Interviewer: The target is the YdgH/BhsA/McbA-like domain containing protein from Serratia marcescens.

Target sequence: MKFKVILITLGLFSASAFSAQEITRSEIHQYNKTGNVSISSFRGSFDGALNELRNKVSNKGGEYYRVSSLATSGDSSHWSGTAVIYEKK

Starting minibinder: PPVPDDIMRRMPDMHRREIEDAINNGDDVTVIDPKDAPPGIIPPNSPDIDPIIIVTSKDGTRPFYFWFPDQ

In silico complex, binder last:
Amino acid sequence: MKFKVILITLGLFSASAFSAQEITRSEIHQYNKTGNVSISSFRGSFDGALNELRNKVSNKGGEYYRVSSLATSGDSSHWSGTAVIYEKK
Amino acid sequence: PPVPDDIMRRMPDMHRREIEDAINNGDDVTVIDPKDAPPGIIPPNSPDIDPIIIVTSKDGTRPFYFWFPDQ
């Protein structure tokens, strides 16, 4: 066997598509609040609403955030919510 | 009060105002555990889920579910 089958070498990038990173409650003391974002009447899924909050944080140049509130109608089709933007101390 | 004062104090003004208006309108406002929420509202395995507040309009148009993951 003189030929090696070349394995598909598509480099698996880590899914580092997160422009902003959510922090946990226990981590908050390591950060300073720098702003906030909100969504209102966002049509979509639970994950879509979370993505929209993250996108708004990223668009403001925020690196870290934490969702502070999220609300939806009974059919889970419209969302309102808030997130706080943080910076490492 | 249907929602503990410490929870009302901690929530963002946008949602606190909505809940206060609902109480003043005579809507049914209750606090439940995340495990009792309908599917698709909050992930069932989220480790830091705070209690959920349900507002049910007296006219039955739609309930609202409020989730406050930050304590």

Designer: Every structure and binding outcome here comes from prediction, and none from measurement.

Interviewer: What does Arg62Ser do in the binder's third strand?

Designer: It is predicted to be deleterious, leaving no reliable binding pose. Arg62 has no stable contact with the target, so the contacts don't explain the loss.

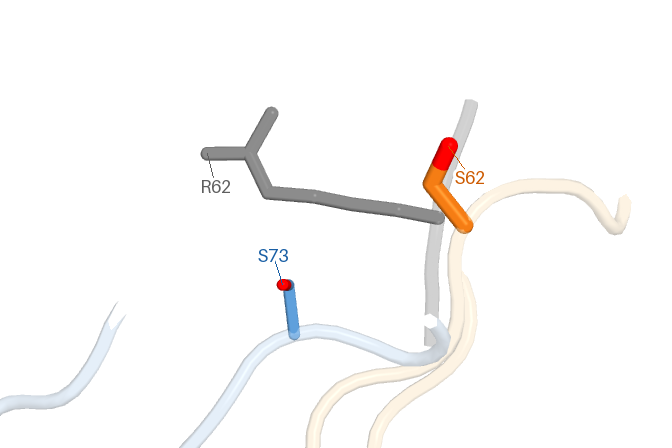
Arg62Ser is overlaid on the baseline pose near target Ser73, with the old side chain gray, the new one orange and target residues blue. Throughout, dashed lines are the polar contacts of just the one model drawn; the description keeps to bonds found in a majority of the models.

Interviewer: And Tyr65Met, along the same strand?

Designer: The prediction is deleterious. Tyr65 only grazes target Leu70, Ala71 and Thr72, but with methionine the pose becomes uncertain. A flexible chain may be a poor substitute for the flat ring.

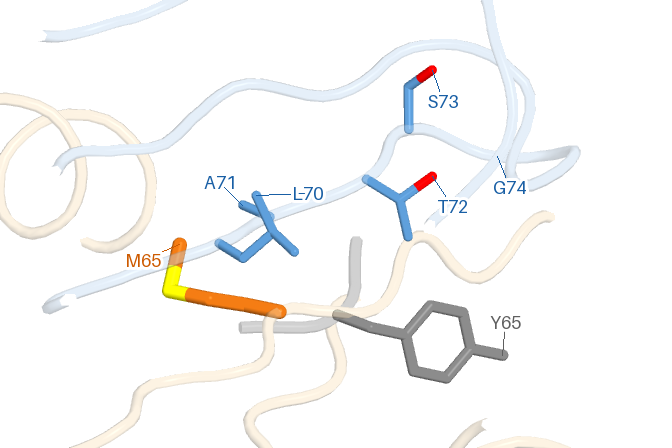
Tyr65Met is shown with target Leu70, Ala71 and Thr72.

Interviewer: What about Gln71Glu, at the binder's C-terminus?

Designer: That is predicted to be deleterious. Gln71 rests against target Arg25, and although glutamate could pair with arginine, no convincing complex emerges.

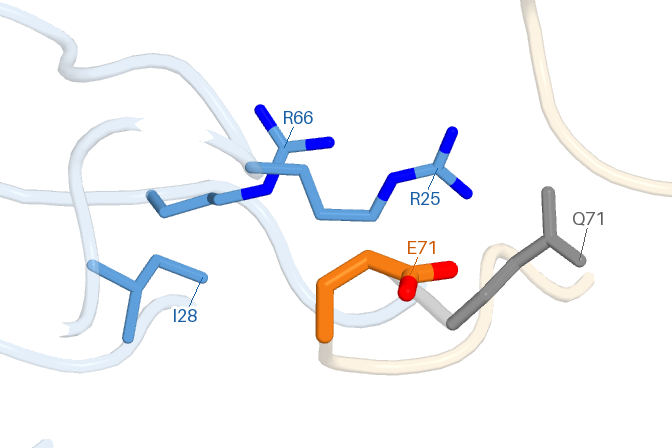
Gln71Glu is overlaid on the baseline pose near target Arg25, Ile28 and Arg66.

Interviewer: How does the loop mutation Ile42Met fare?

Designer: It comes out as deleterious, with no dependable placement. Ile42 makes no lasting target contact, so the cause is unclear.

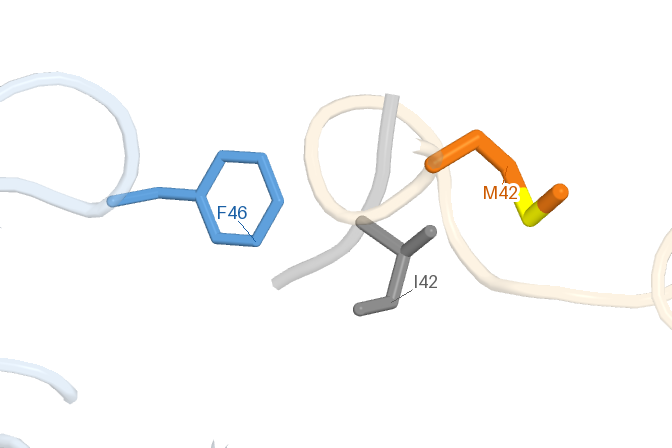
Ile42Met is shown near target Phe46.

Interviewer: What if a candidate combines Ile41Leu and Phe66Met?

Designer: Together they are predicted to be deleterious. In the baseline, loop residue Ile41 brushes target Ser76, and strand residue Phe66 brushes target Leu70 and Ala71. The candidate has no trustworthy pose, and neither mutation can be blamed individually.

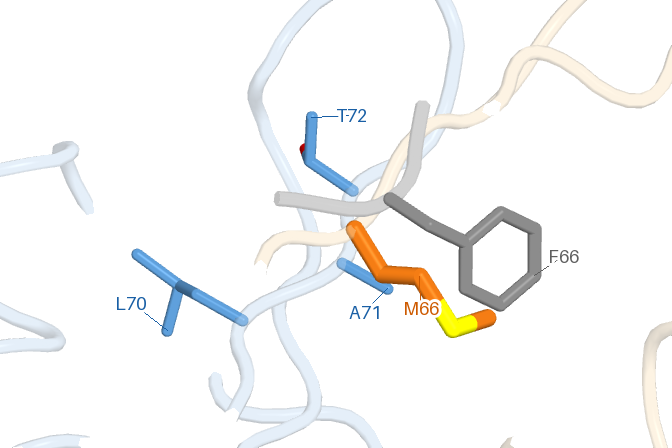
Phe66Met is overlaid on the baseline pose near target Leu70, Ala71 and Thr72.

Interviewer: What happens with Asp70Tyr, in the binder's tail?

Designer: A deleterious effect is predicted. Asp70 forms a salt bridge with target Arg66. Uncharged tyrosine cannot keep it, which may be why the pose becomes unreliable.

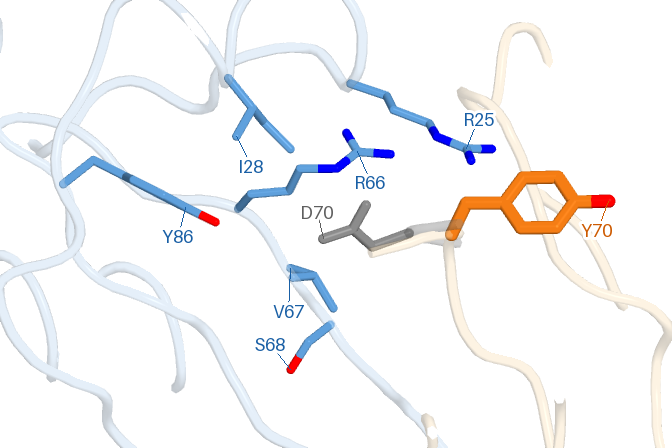
Asp70Tyr is shown with target Arg25, Arg66 and Tyr86.

Interviewer: And Pro12Asn, in the loop before the binder's second helix?

Designer: It is predicted to be deleterious. Proline lies against target Ser69 and Thr82, whereas asparagine yields no clear pose. The ring probably supplies both packing and backbone stiffness.

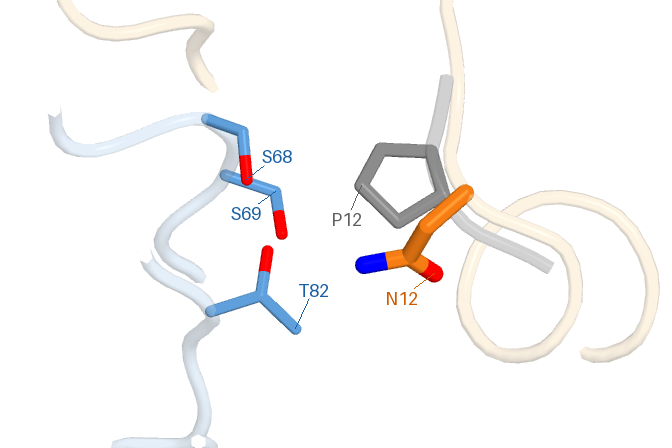
Pro12Asn is overlaid on the baseline pose near target Ser68, Ser69 and Thr82.

Interviewer: How does Pro12His compare with the baseline?

Designer: This too is deleterious in the prediction, and the placement is doubtful. Histidine has a ring, but a larger, polar one that doesn't restrain the backbone, so it may fit poorly against target Ser69 and Thr82.

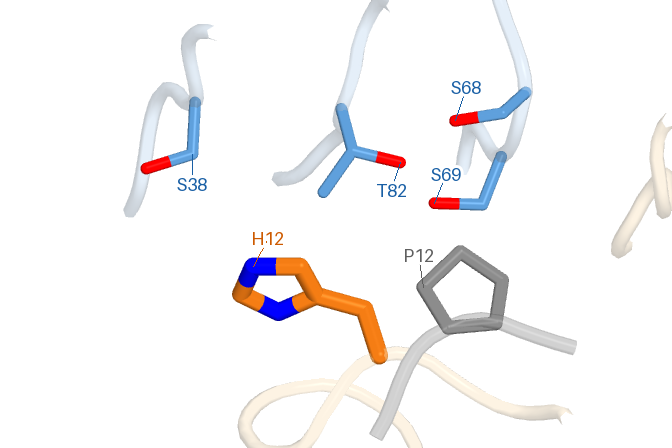
Pro12His is shown with target Ser68, Ser69 and Thr82.

Interviewer: What does Gln71Arg do?

Designer: It is predicted to be deleterious, without a credible pose to replace glutamine's packing on target Arg25. Repulsion could contribute, but glutamate also loses here, so the sign of the charge can't explain both.

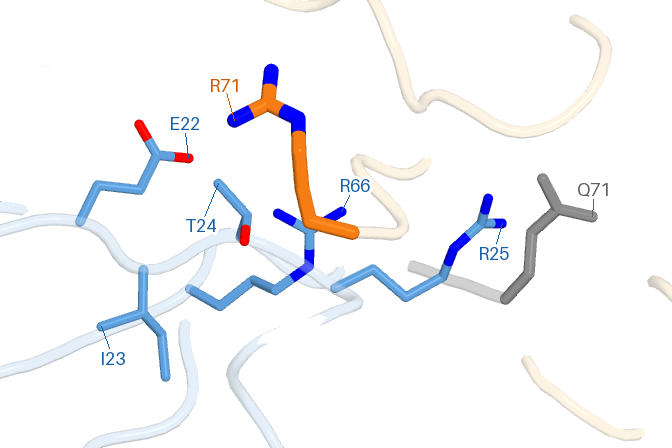
Gln71Arg is overlaid on the baseline pose near target Arg25 and Arg66.

Interviewer: What about Pro51Val with Pro63Leu, in the binder's second and third strands?

Designer: The pair is predicted to be strongly beneficial and becomes the baseline. Position 51 has no steady target contact before or after. Pro63 skims target Thr72, Ser73 and Gly74, while leucine packs against Ser73. Elsewhere, binder Pro47 gains contact with target Phe46, and binder Phe68 packs on target Val67 and makes a backbone hydrogen bond with target Ser68. Proline lacks the amide hydrogen used in strand pairing, so replacing it may regularize the strands, though the two mutations' contributions can't be separated.

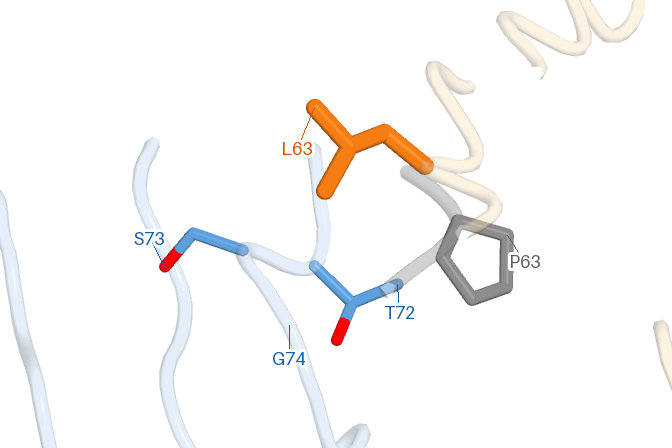
Pro63Leu is shown with target Thr72, Ser73 and Gly74.

Interviewer: On that baseline, how does Pro12Ser fare?

Designer: The predicted effect is strongly deleterious. Proline contacts target Ser68, Ser69 and Thr82, and serine keeps only Thr82. Binder Trp67 picks up target Ser69, but binder Pro47 loses target Leu50. As with asparagine and histidine, proline's compact, rigid shape seems to be missed.

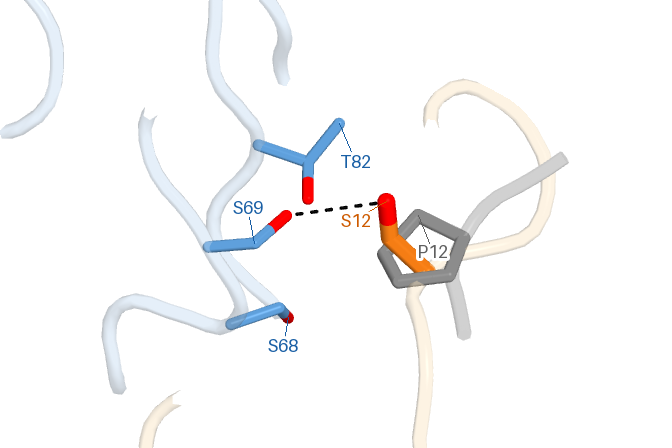
Pro12Ser is shown with target Ser68, Ser69 and Thr82.

Interviewer: And Pro69Asp, just past the third strand?

Designer: It is predicted to be beneficial and is carried forward. Proline's packing on target Arg25 gives way to a salt bridge, while the backbone hydrogen bond to target Arg66 remains. Binder Asp50 also gains a salt bridge with Arg25. Negative charge appears to suit this basic patch.

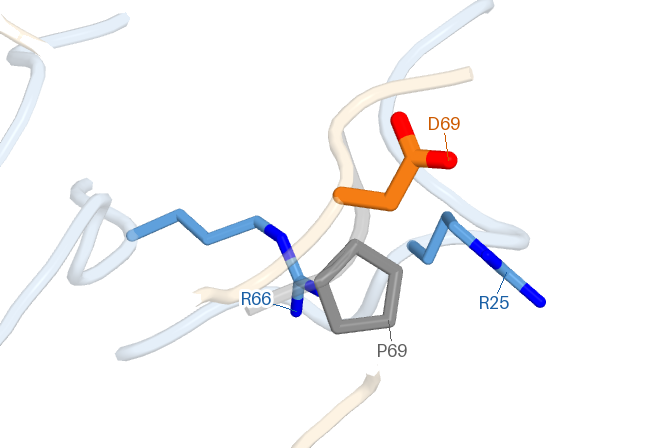
Pro69Asp is shown with target Arg25 and Arg66.

Interviewer: What comes of Tyr65Pro?

Designer: It is predicted to be strongly deleterious. Tyr65 now packs against target Ala71, and with proline no reliable complex forms. Like methionine, proline removes the aromatic ring, and it probably disrupts the strand as well.

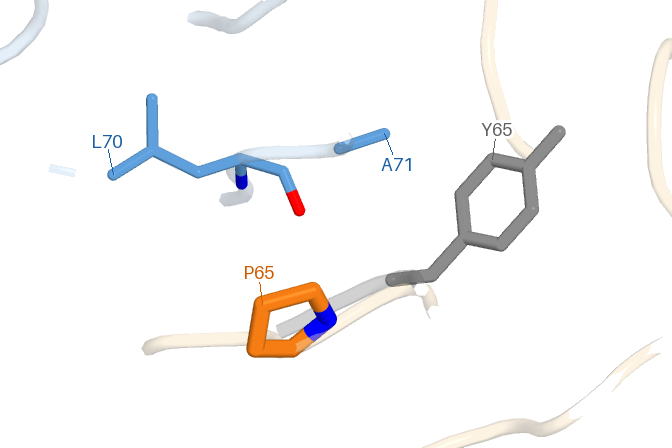
Tyr65Pro is overlaid on the baseline pose near target Leu70 and Ala71.

Interviewer: How about the loop mutation Met11Leu?

Designer: The prediction is beneficial, so it joins the baseline. Methionine just grazes target Ser69 and leucine has no consistent contact, but the pose shifts. Binder Met14 gains packing on target Thr82, His15 on target Ser80, and Leu63 pairs its backbone with target Thr72. Binder Pro47 leaves target Phe46, Leu63 leaves target Ser73, and Arg62 loses its backbone bond to target Gly74. The benefit seems indirect, perhaps from better seating of the helix and strand.

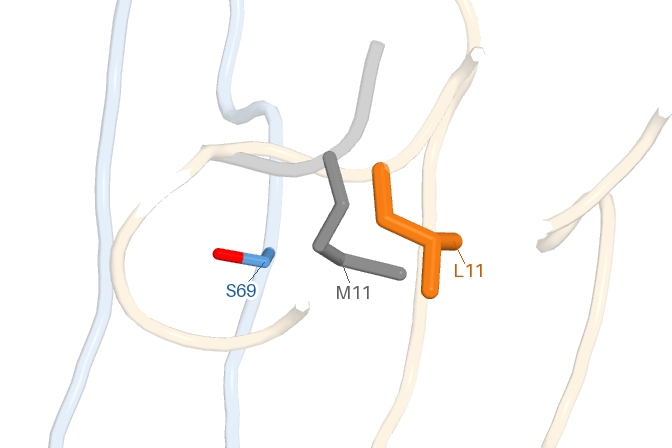
Met11Leu is shown near target Ser69.

Interviewer: What does Asp70Thr do?

Designer: It is predicted to be strongly deleterious. Asp70 by now barely reaches target Arg25, whereas threonine packs on target Arg66 and Ser68 and makes a backbone hydrogen bond to target Tyr86. However, the pose shifts and the gains that came with Leu11 disappear. Binder Arg62 and Leu63 return to target Gly74 and Ser73, and binder Phe64 takes over the pairing with target Thr72. Extra local contacts apparently don't compensate. Like tyrosine, threonine also removes a negative charge near the target's arginines.

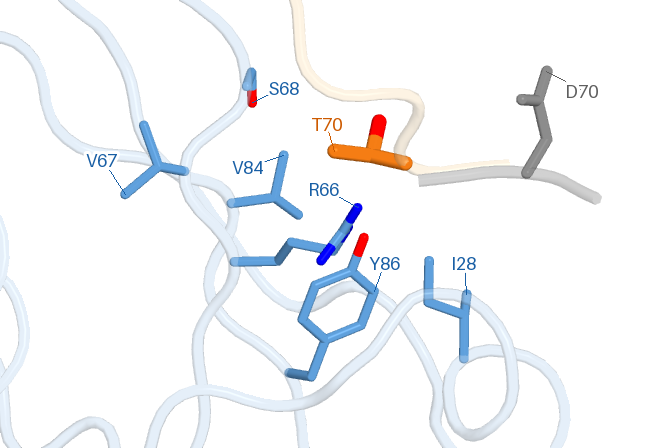
Asp70Thr is shown near target Arg66, Ser68 and Tyr86, with the old binder laid onto the new pose.

Interviewer: And Met14Trp, in the second helix?

Designer: That is predicted to be neutral, so the baseline keeps methionine. Met14 covers target Ser80, Gly81 and Thr82. Tryptophan drops Gly81 and adds target Ser38, Ile39 and Ser40, while binder Arg62 gains contact with target Ser73. This largely polar surface seems to tolerate extra bulk without rewarding it.

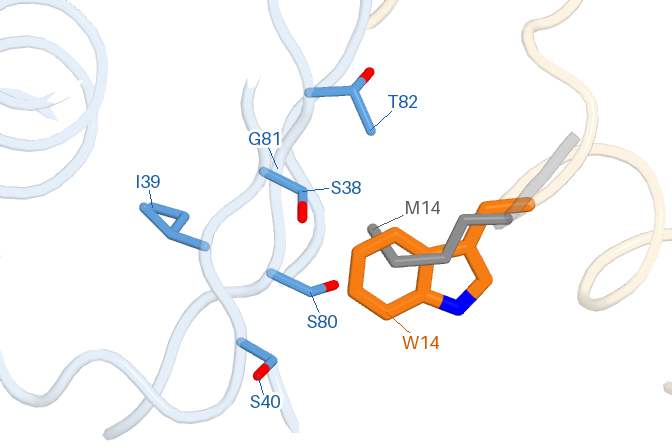
Met14Trp is shown with target Ser38, Ile39, Ser40, Ser80, Gly81 and Thr82.

Interviewer: Which design is best overall?

Designer: The one carrying Met11Leu, Pro51Val, Pro63Leu and Pro69Asp. It is predicted to be a large improvement on the start, with a confidently modelled interface.

Final sequence: PPVPDDIMRRLPDMHRREIEDAINNGDDVTVIDPKDAPPGIIPPNSPDIDVIIIVTSKDGTRLFYFWFDDQ

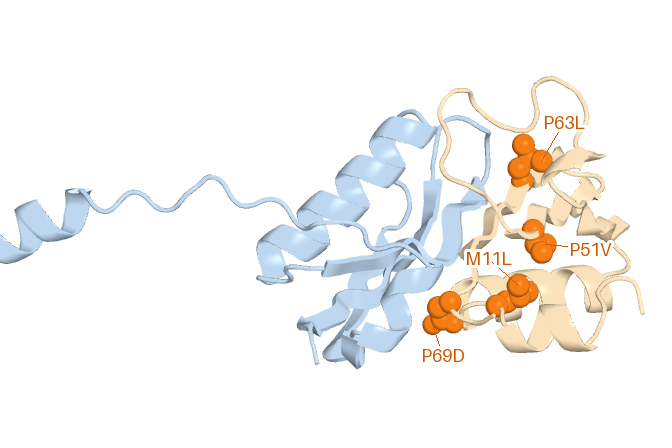
The whole final complex shows the target in pale blue, the binder in pale orange and the mutated side chains as orange spheres.

Interviewer: What does this target want from a binder?

Designer: The predictions favor a strand running alongside the target's own, with binder Leu63, Tyr65 and Trp67 pairing their backbones with target Thr72, Leu70 and Ser68. Aromatic side chains suit this stretch. Tyr65 and Trp67 cover target Phe46 and Leu70, while binder Phe64 and Phe66 rest on target Ala71 and Ser69. Binder Pro43 and Ser46 also pack on target Phe46.

Nearby, the predictions favor a compact proline at binder position 12 against target Ser68 and Ser69, with leucine preceding it. Methionine is enough at 14, and His15 supplies hydrogen bonds to target Ser69 and Ser80. Acidic residues suit the basic patch: in the final model, binder Asp50 pairs with target Arg25, and Asp69 now pairs with target Lys33.

They disfavor proline within the pairing strand, replacing Pro12 or Tyr65, and removing the charge at binder position 70. More contacts at one residue are no guide to better predicted binding when the rest of the interface moves.